# Minibinder variants against a MafI family immunity protein

The target is a MafI family immunity protein from Acidipropionibacterium.

Target sequence: MDPDDRNAVYSALRDVAQMDGLPAEDSENVTSLLDVGELQVAFEILCTQLYEYDVVLTVDAMQDLQSCERLLHTDPKYLDCLRDSQEHGEGNAT

Starting binder sequence: MVIAYRKIKRKVLNSTEELRVLASELLEGGEEYAQKVRDVFEEAKPYFSLEFGKGITEEDYKEAIKKLEEANKKLQKLIKEIKALL

Computed backbone of the complex, before any changes:
Amino acid sequence: MDPDDRNAVYSALRDVAQMDGLPAEDSENVTSLLDVGELQVAFEILCTQLYEYDVVLTVDAMQDLQSCERLLHTDPKYLDCLRDSQEHGEGNAT
Amino acid sequence: MVIAYRKIKRKVLNSTEELRVLASELLEGGEEYAQKVRDVFEEAKPYFSLEFGKGITEEDYKEAIKKLEEANKKLQKLIKEIKALL
Repeated sequence: MDPDDRNAVYSALRDVAQMDGLPAEDSENVTSLLDVGELQVAFEILCTQLYEYDVVLTVDAMQDLQSCERLLHTDPKYLDCLRDSQEHGEGNAT
Repeated sequence: MVIAYRKIKRKVLNSTEELRVLASELLEGGEEYAQKVRDVFEEAKPYFSLEFGKGITEEDYKEAIKKLEEANKKLQKLIKEIKALL
């Protein structure tokens, strides 16, 4: 992975890990993994925990995660399921 | 079942982080431990992401709990090994 792309993934995931609704323990765990260079495991855990806690993502956050998926070549199921969760959550959250 | 599942999932997540951080502190052999973390996580991944699926049964939760407990045992054993090296 190009160093600029790696830095972009790091920055995007670190920002998404700070979103409201994600438990502080998860934010800390993801950030620790990012800081030791474990980007793919951090991404997978972040997506799983965003799904578990029904975290509402901004359009920008979802786009950032999509870019990270492309750069990391991760399983598309993580974003597919997370995207579905946002549609159902928005419709049923009230 | 969901509470027990999410509790063991939390333990696996915490053990994964702890082991990976410890691997970064080794003077030698750190990459071998980092790879072991990825290997255990890859084995646990279908059970860690169980709730992405649909039609999840109580038996699915029971199996995932068992598999995640096994993964956590592997991670805790590696944590103990690496701490003896530090």

All structures and binding effects described here are computed predictions, not measurements.

1. F52I, in the binder's second helix, is predicted to weaken binding greatly, so the starting design remains the current lead. F52 rests against target T48, Y51, Y78 and C81. Isoleucine keeps most of these neighbours but loses Y51, and binder R6, R10 and L13 also give up contacts, though a few new ones form elsewhere. The ring probably spans this partly aromatic patch better than a shorter, branched side chain can.

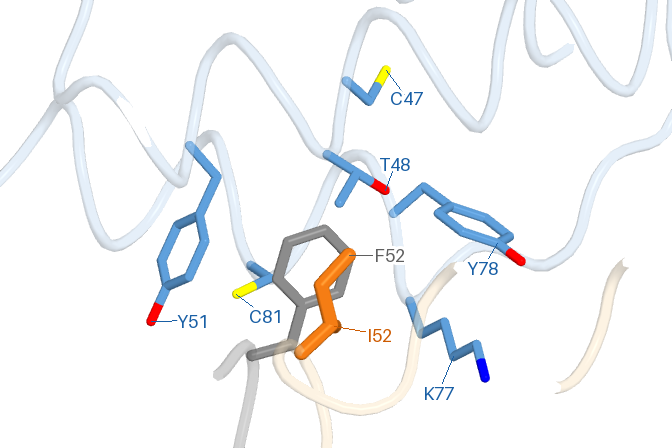
F52I, with the old side chain in gray, the new one in orange and target residues, including T48, Y51, Y78 and C81, in blue. Throughout, dashed lines are the polar contacts of just the one model drawn; some don't hold up in repeat predictions, and the text doesn't count them.

2. With E17F, in the first helix, predicted affinity falls. Binder E17 lies against target N29 and S32 and hydrogen bonds to S32. Phenylalanine touches the same residues without that bond, and binder F48 loses contact with target I45. A large nonpolar ring may be a poor match for these small polar neighbours.

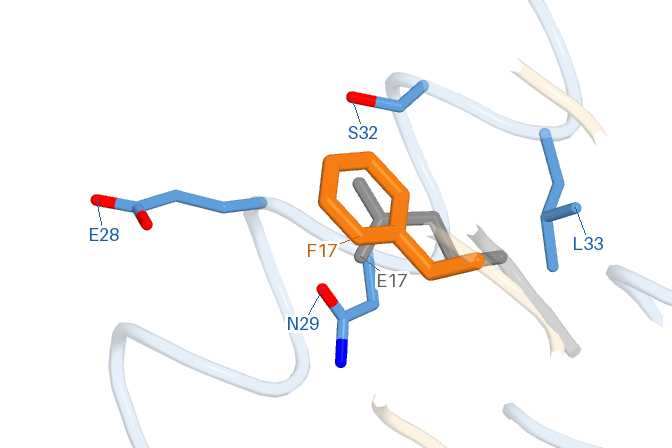
E17F beside target E28, N29, S32 and L33.

3. The modelled interface deteriorates sharply with L13E. In the current lead, this first-helix leucine sits against target N29, I45 and Q49, whereas the variant cannot be placed reliably on the target. A likely reason is the cost of burying a charge beside the nonpolar I45, on a surface that is already acidic.

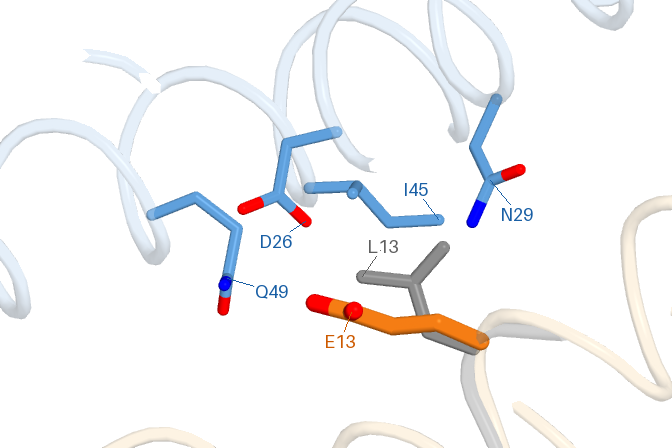
L13E laid onto the current lead's pose, with target D26, N29, I45 and Q49.

4. R20W, in the first helix, lowers predicted affinity steeply. Binder R20 lies along target L33, V36 and E38, with a hydrogen bond to the V36 backbone and a salt bridge to E38. Tryptophan contacts L33, E38 and V41 and hydrogen bonds to E38. Meanwhile, binder F41 and F48 lose contacts and binder E42 comes close to the like-charged target E44, suggesting that the bulky indole disturbs the seating of the second helix.

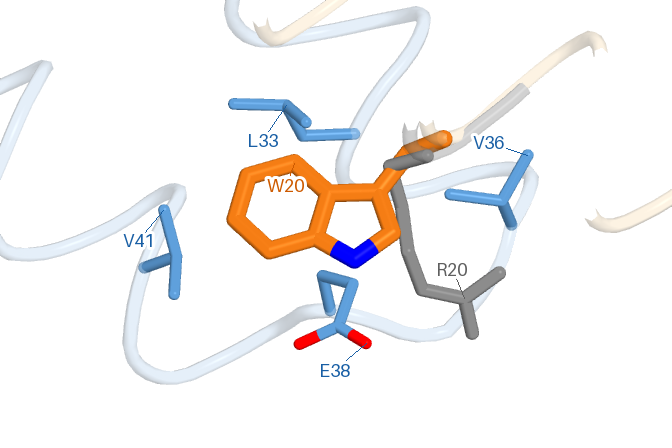
R20W among target L33, V36, E38 and V41.

5. R6N is predicted to weaken binding severely. From the first helix, binder R6 leans on target E52 and forms a salt bridge with it. Asparagine is shorter and neutral, and the variant has no dependable bound arrangement. The loss of reach, positive charge or both could be responsible.

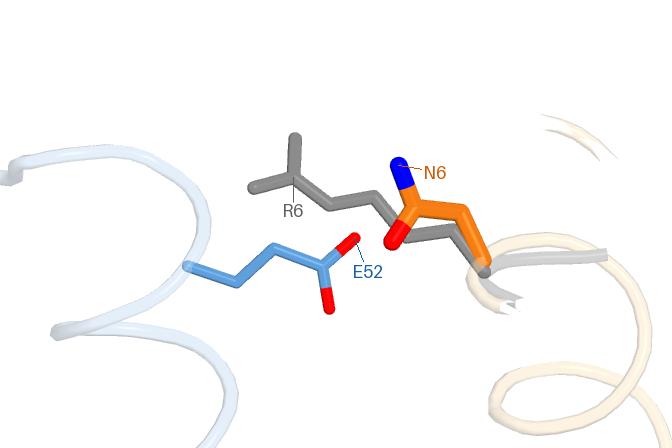
R6N superimposed on the current lead's pose, near target E52.

6. Predicted affinity drops far below that of the current lead with R6Y. The modelled placement is too uncertain to show what replaces the arginine's pairing with target E52. Tyrosine is large but uncharged, so size alone seems unable to substitute for a basic side chain here.

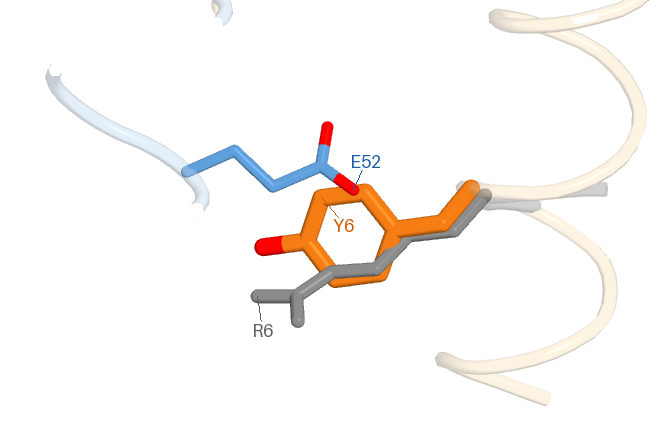
R6Y laid onto the current lead's pose, with target E52.

7. N14S, in the first helix, makes the modelled interface deteriorate markedly. Binder N14 hydrogen bonds to target E25 and N29, while the serine variant has no well-defined position on the target. Serine can also form hydrogen bonds, but it may be too short to bridge these partners as the amide does.

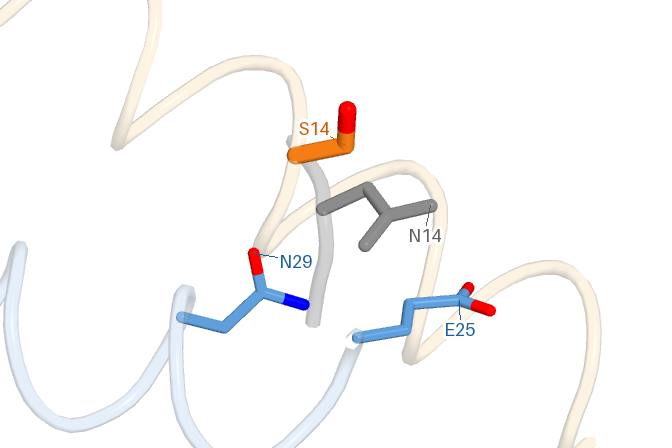
N14S with target E25 and N29.

8. K9H brings a large fall in predicted affinity. Binder K9, about a helical turn from R6, forms its own salt bridge with target E52. The variant's docking is unreliable, so its contacts cannot be read. Histidine is shorter and mostly uncharged at neutral pH, which plausibly makes it a poor partner for the carboxylate.

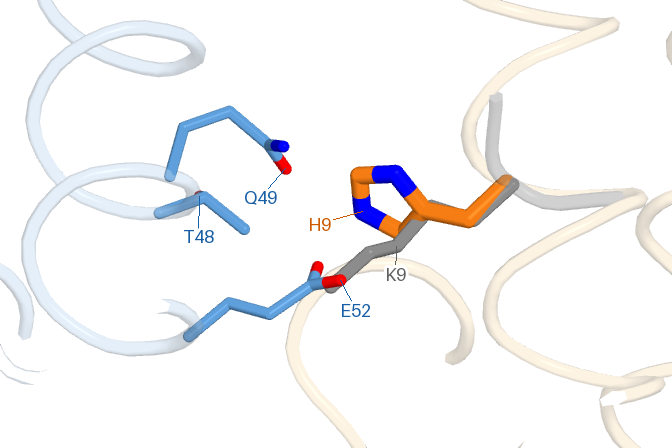
K9H superimposed on the current lead's pose, with target T48, Q49 and E52.

9. R38M, in the second helix, is predicted to weaken binding substantially. Methionine still touches target E38 but cannot reproduce the arginine's salt bridge with it. In the first helix, binder N14 and R20 lose hydrogen bonds to target N29 and V36, respectively, and binder E17 no longer nestles against target S32. The charge pair may help hold the whole binder in register.

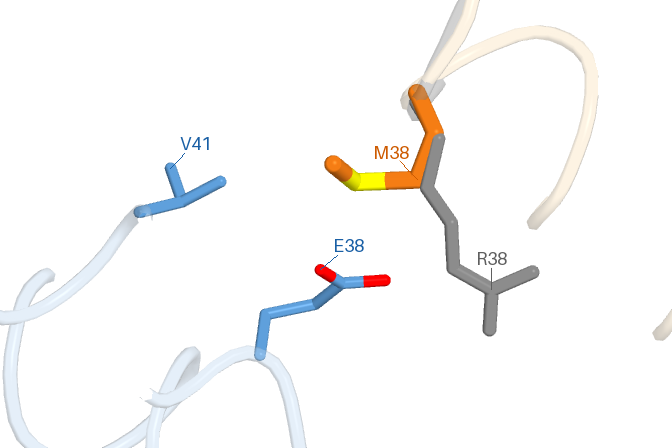
R38M with target E38 and V41, the earlier binder laid onto the variant's pose.

10. With F41P, the modelled interface deteriorates severely. Binder F41 covers target V41, E44 and I45 from the second helix, and no trustworthy complex emerges for the variant. Proline removes the ring and also lacks the backbone NH that a helix relies on, so lost packing and helix distortion are both plausible causes.

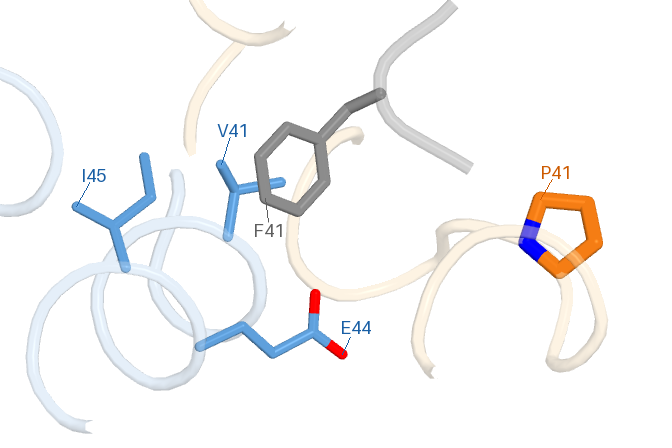
F41P laid onto the current lead's pose, with target V41, E44 and I45.

11. R20F is predicted to strengthen binding, and this variant becomes the current lead. Phenylalanine gives up the arginine's salt bridge to target E38 and hydrogen bond to the V36 backbone, settling against L33, E38 and V41. Binder F41 loses contact with target E44. Covering the nonpolar L33 and V41 apparently outweighs these losses. Tryptophan reaches the same residues with the opposite result, so ring size and shape probably matter.

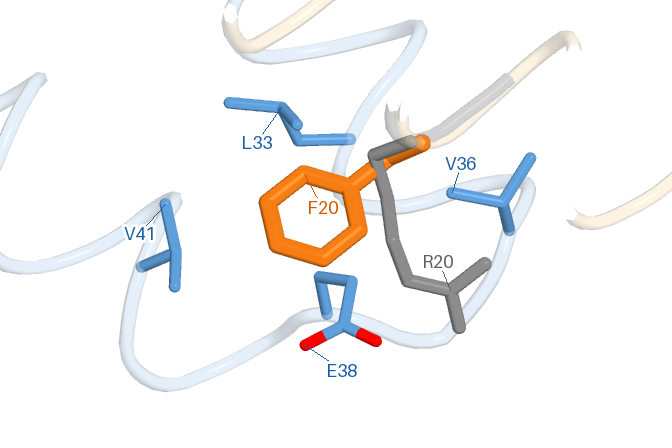
R20F among target L33, V36, E38 and V41.

12. Predicted affinity rises with E17T, which joins R20F in the current lead. Before this mutation, binder E17 touches target N29, S32 and L33 and hydrogen bonds to S32. Threonine keeps only the contacts with N29 and L33, so that bond is dispensable in this setting. A compact, neutral side chain may fit better than either glutamate or phenylalanine, while also reducing negative charge near an acidic target.

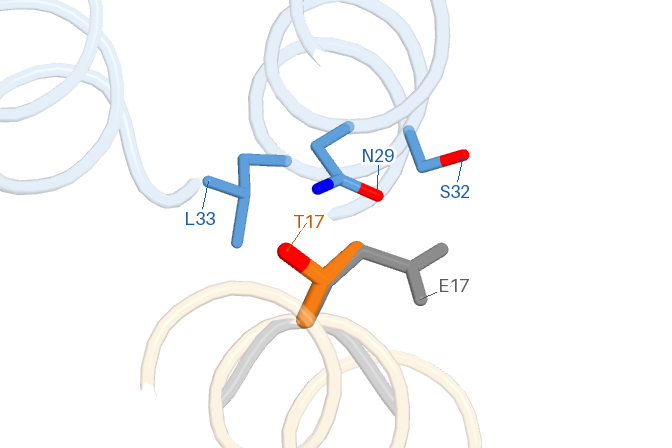
E17T beside target N29, S32 and L33.

13. L13I leaves predicted affinity essentially unchanged and is not carried forward. In the current lead, binder L13 contacts target I45 and Q49. Isoleucine keeps both and adds N29, while binder K9 gains contact with target T48. Either aliphatic isomer seems to serve, and the added contacts bring no evident benefit.

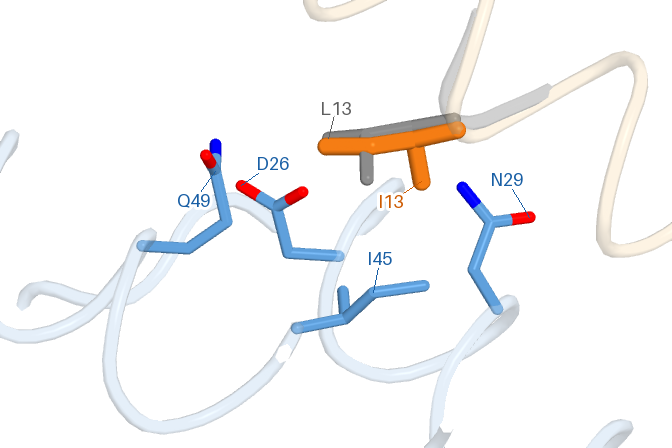
L13I with target D26, N29, I45 and Q49.

14. N14Y is predicted to weaken binding. Tyrosine lies against target E25 and N29 but makes neither of the asparagine's hydrogen bonds. Binder R10 also trades its salt bridges with target E25 and D26 for one with E52. The ring appears to disrupt a polar network that the smaller amide supports.

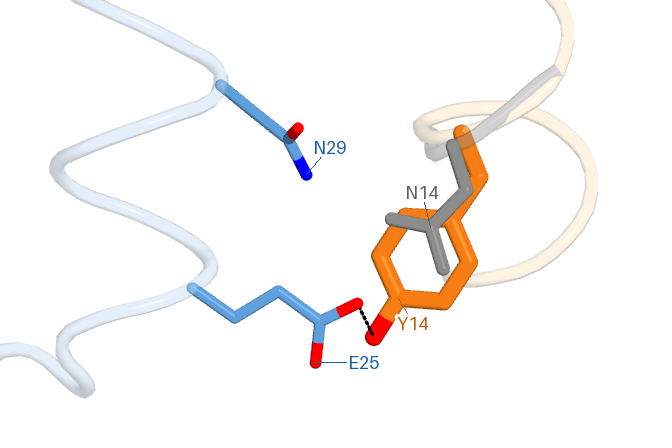
N14Y beside target E25 and N29.

15. The modelled interface holds steady with R6K, and the current lead keeps arginine. Lysine still touches target E52, although the salt bridge is absent. Set beside the asparagine and tyrosine results, which come from the starting design, this suggests that a long, positive side chain matters more than that particular bridge.

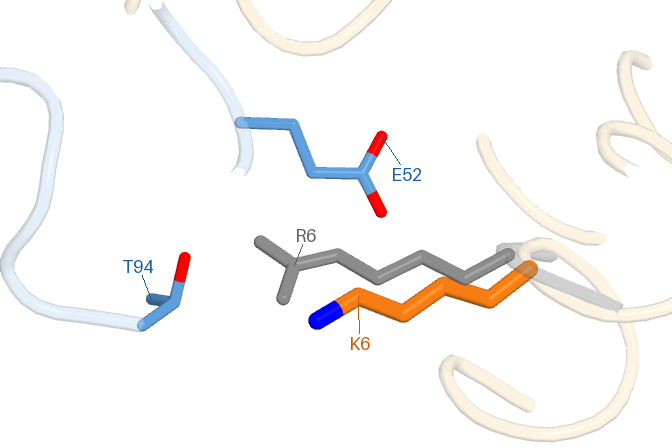
R6K with target E52 and T94.

16. F48I, in the second helix, improves the modelled interface, making E17T/R20F/F48I the current lead. Binder F48 rests on target I45 and T48, whereas isoleucine only grazes T48. The contacts do not explain the gain. A smaller side chain might let the helix settle more comfortably, but that is conjecture.

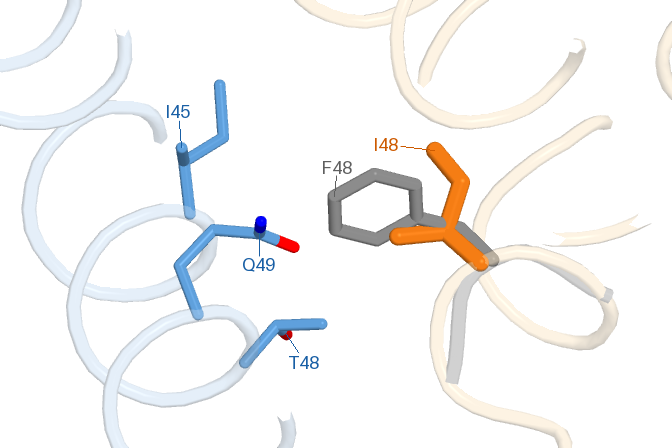
F48I near target I45, T48 and Q49.

17. L13I, now made on the E17T/R20F/F48I design, has no appreciable effect on predicted affinity, so leucine stays. Isoleucine again adds target N29 to the contacts with I45 and Q49, and binder I48 sits more closely against target T48. The same outcome in both backgrounds suggests that nonpolar character counts for more here than branching.

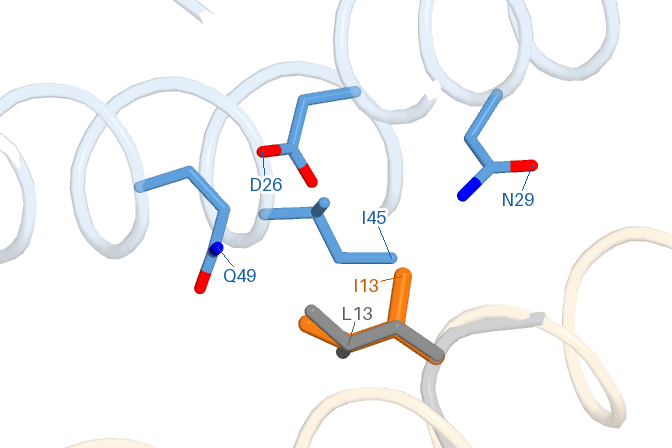
L13I among target D26, N29, I45 and Q49.

18. With S49F, in the second helix, predicted binding stays about level, and the mutation is not kept. Binder S49 hydrogen bonds to target K77, while phenylalanine instead meets target E44, T48 and Y78. Binder K9 gains hydrogen bonds to target T48 and Q49, but binder F52 loses contact with target K77. These gains and losses may roughly cancel.

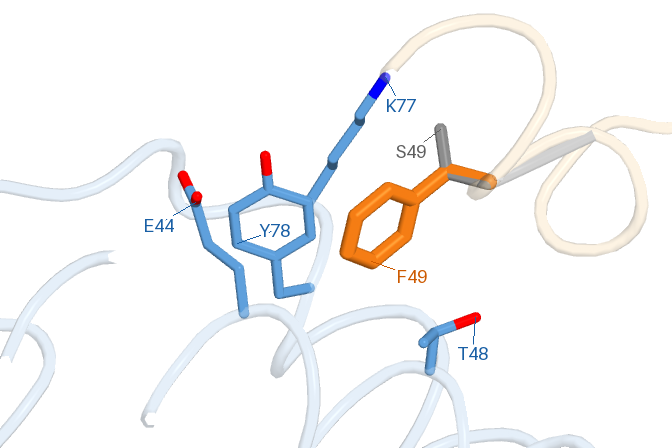
S49F with target E44, T48, K77 and Y78.

The best design of the series is E17T/R20F/F48I. Its predicted binding is far stronger than that of the starting design, and its interface is modelled with confidence.

Final binder sequence: MVIAYRKIKRKVLNSTTELFVLASELLEGGEEYAQKVRDVFEEAKPYISLEFGKGITEEDYKEAIKKLEEANKKLQKLIKEIKALL

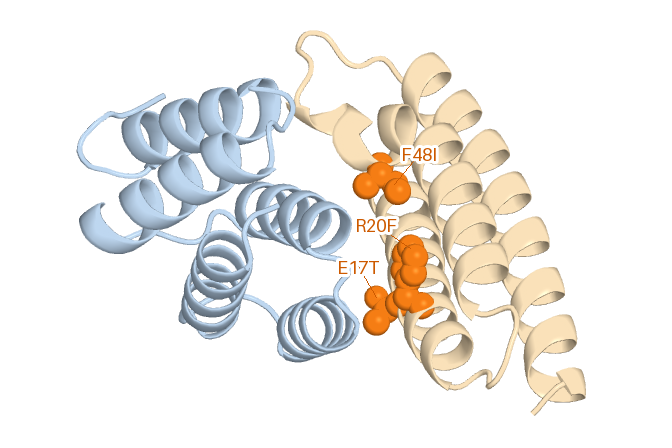
The final complex, with the target in pale blue, the binder in pale orange and the E17T/R20F/F48I side chains as orange spheres.

The predictions favor a binder that meets this target's acidic residues with long, positive side chains. Binder R6 and K9 face target E52, binder R10 pairs with target E25 and D26, and binder R38 pairs with target E38. Lysine also serves at position 6, but every neutral replacement tried at 6, 9 or 38 sharply lowers predicted affinity. The case for R10 rests on its contacts alone. At binder position 14, asparagine is preferred to serine or tyrosine, probably because it hydrogen bonds to both target E25 and N29.

For the nonpolar contacts, the predictions favor leucine or isoleucine at binder position 13, against target I45. They favor phenylalanine at position 20 over target L33 and V41, at 41 over target V41 and I45, and at 52 against the patch around target Y51 and Y78. Smaller side chains do better at binder positions 17 and 48, where threonine and isoleucine are preferred, respectively.

The modelled results argue against an acid at binder position 13, proline at 41, tryptophan at 20, and aromatic rings at 14 or 17. Extra contacts alone, such as those of phenylalanine at 49, need not raise predicted affinity.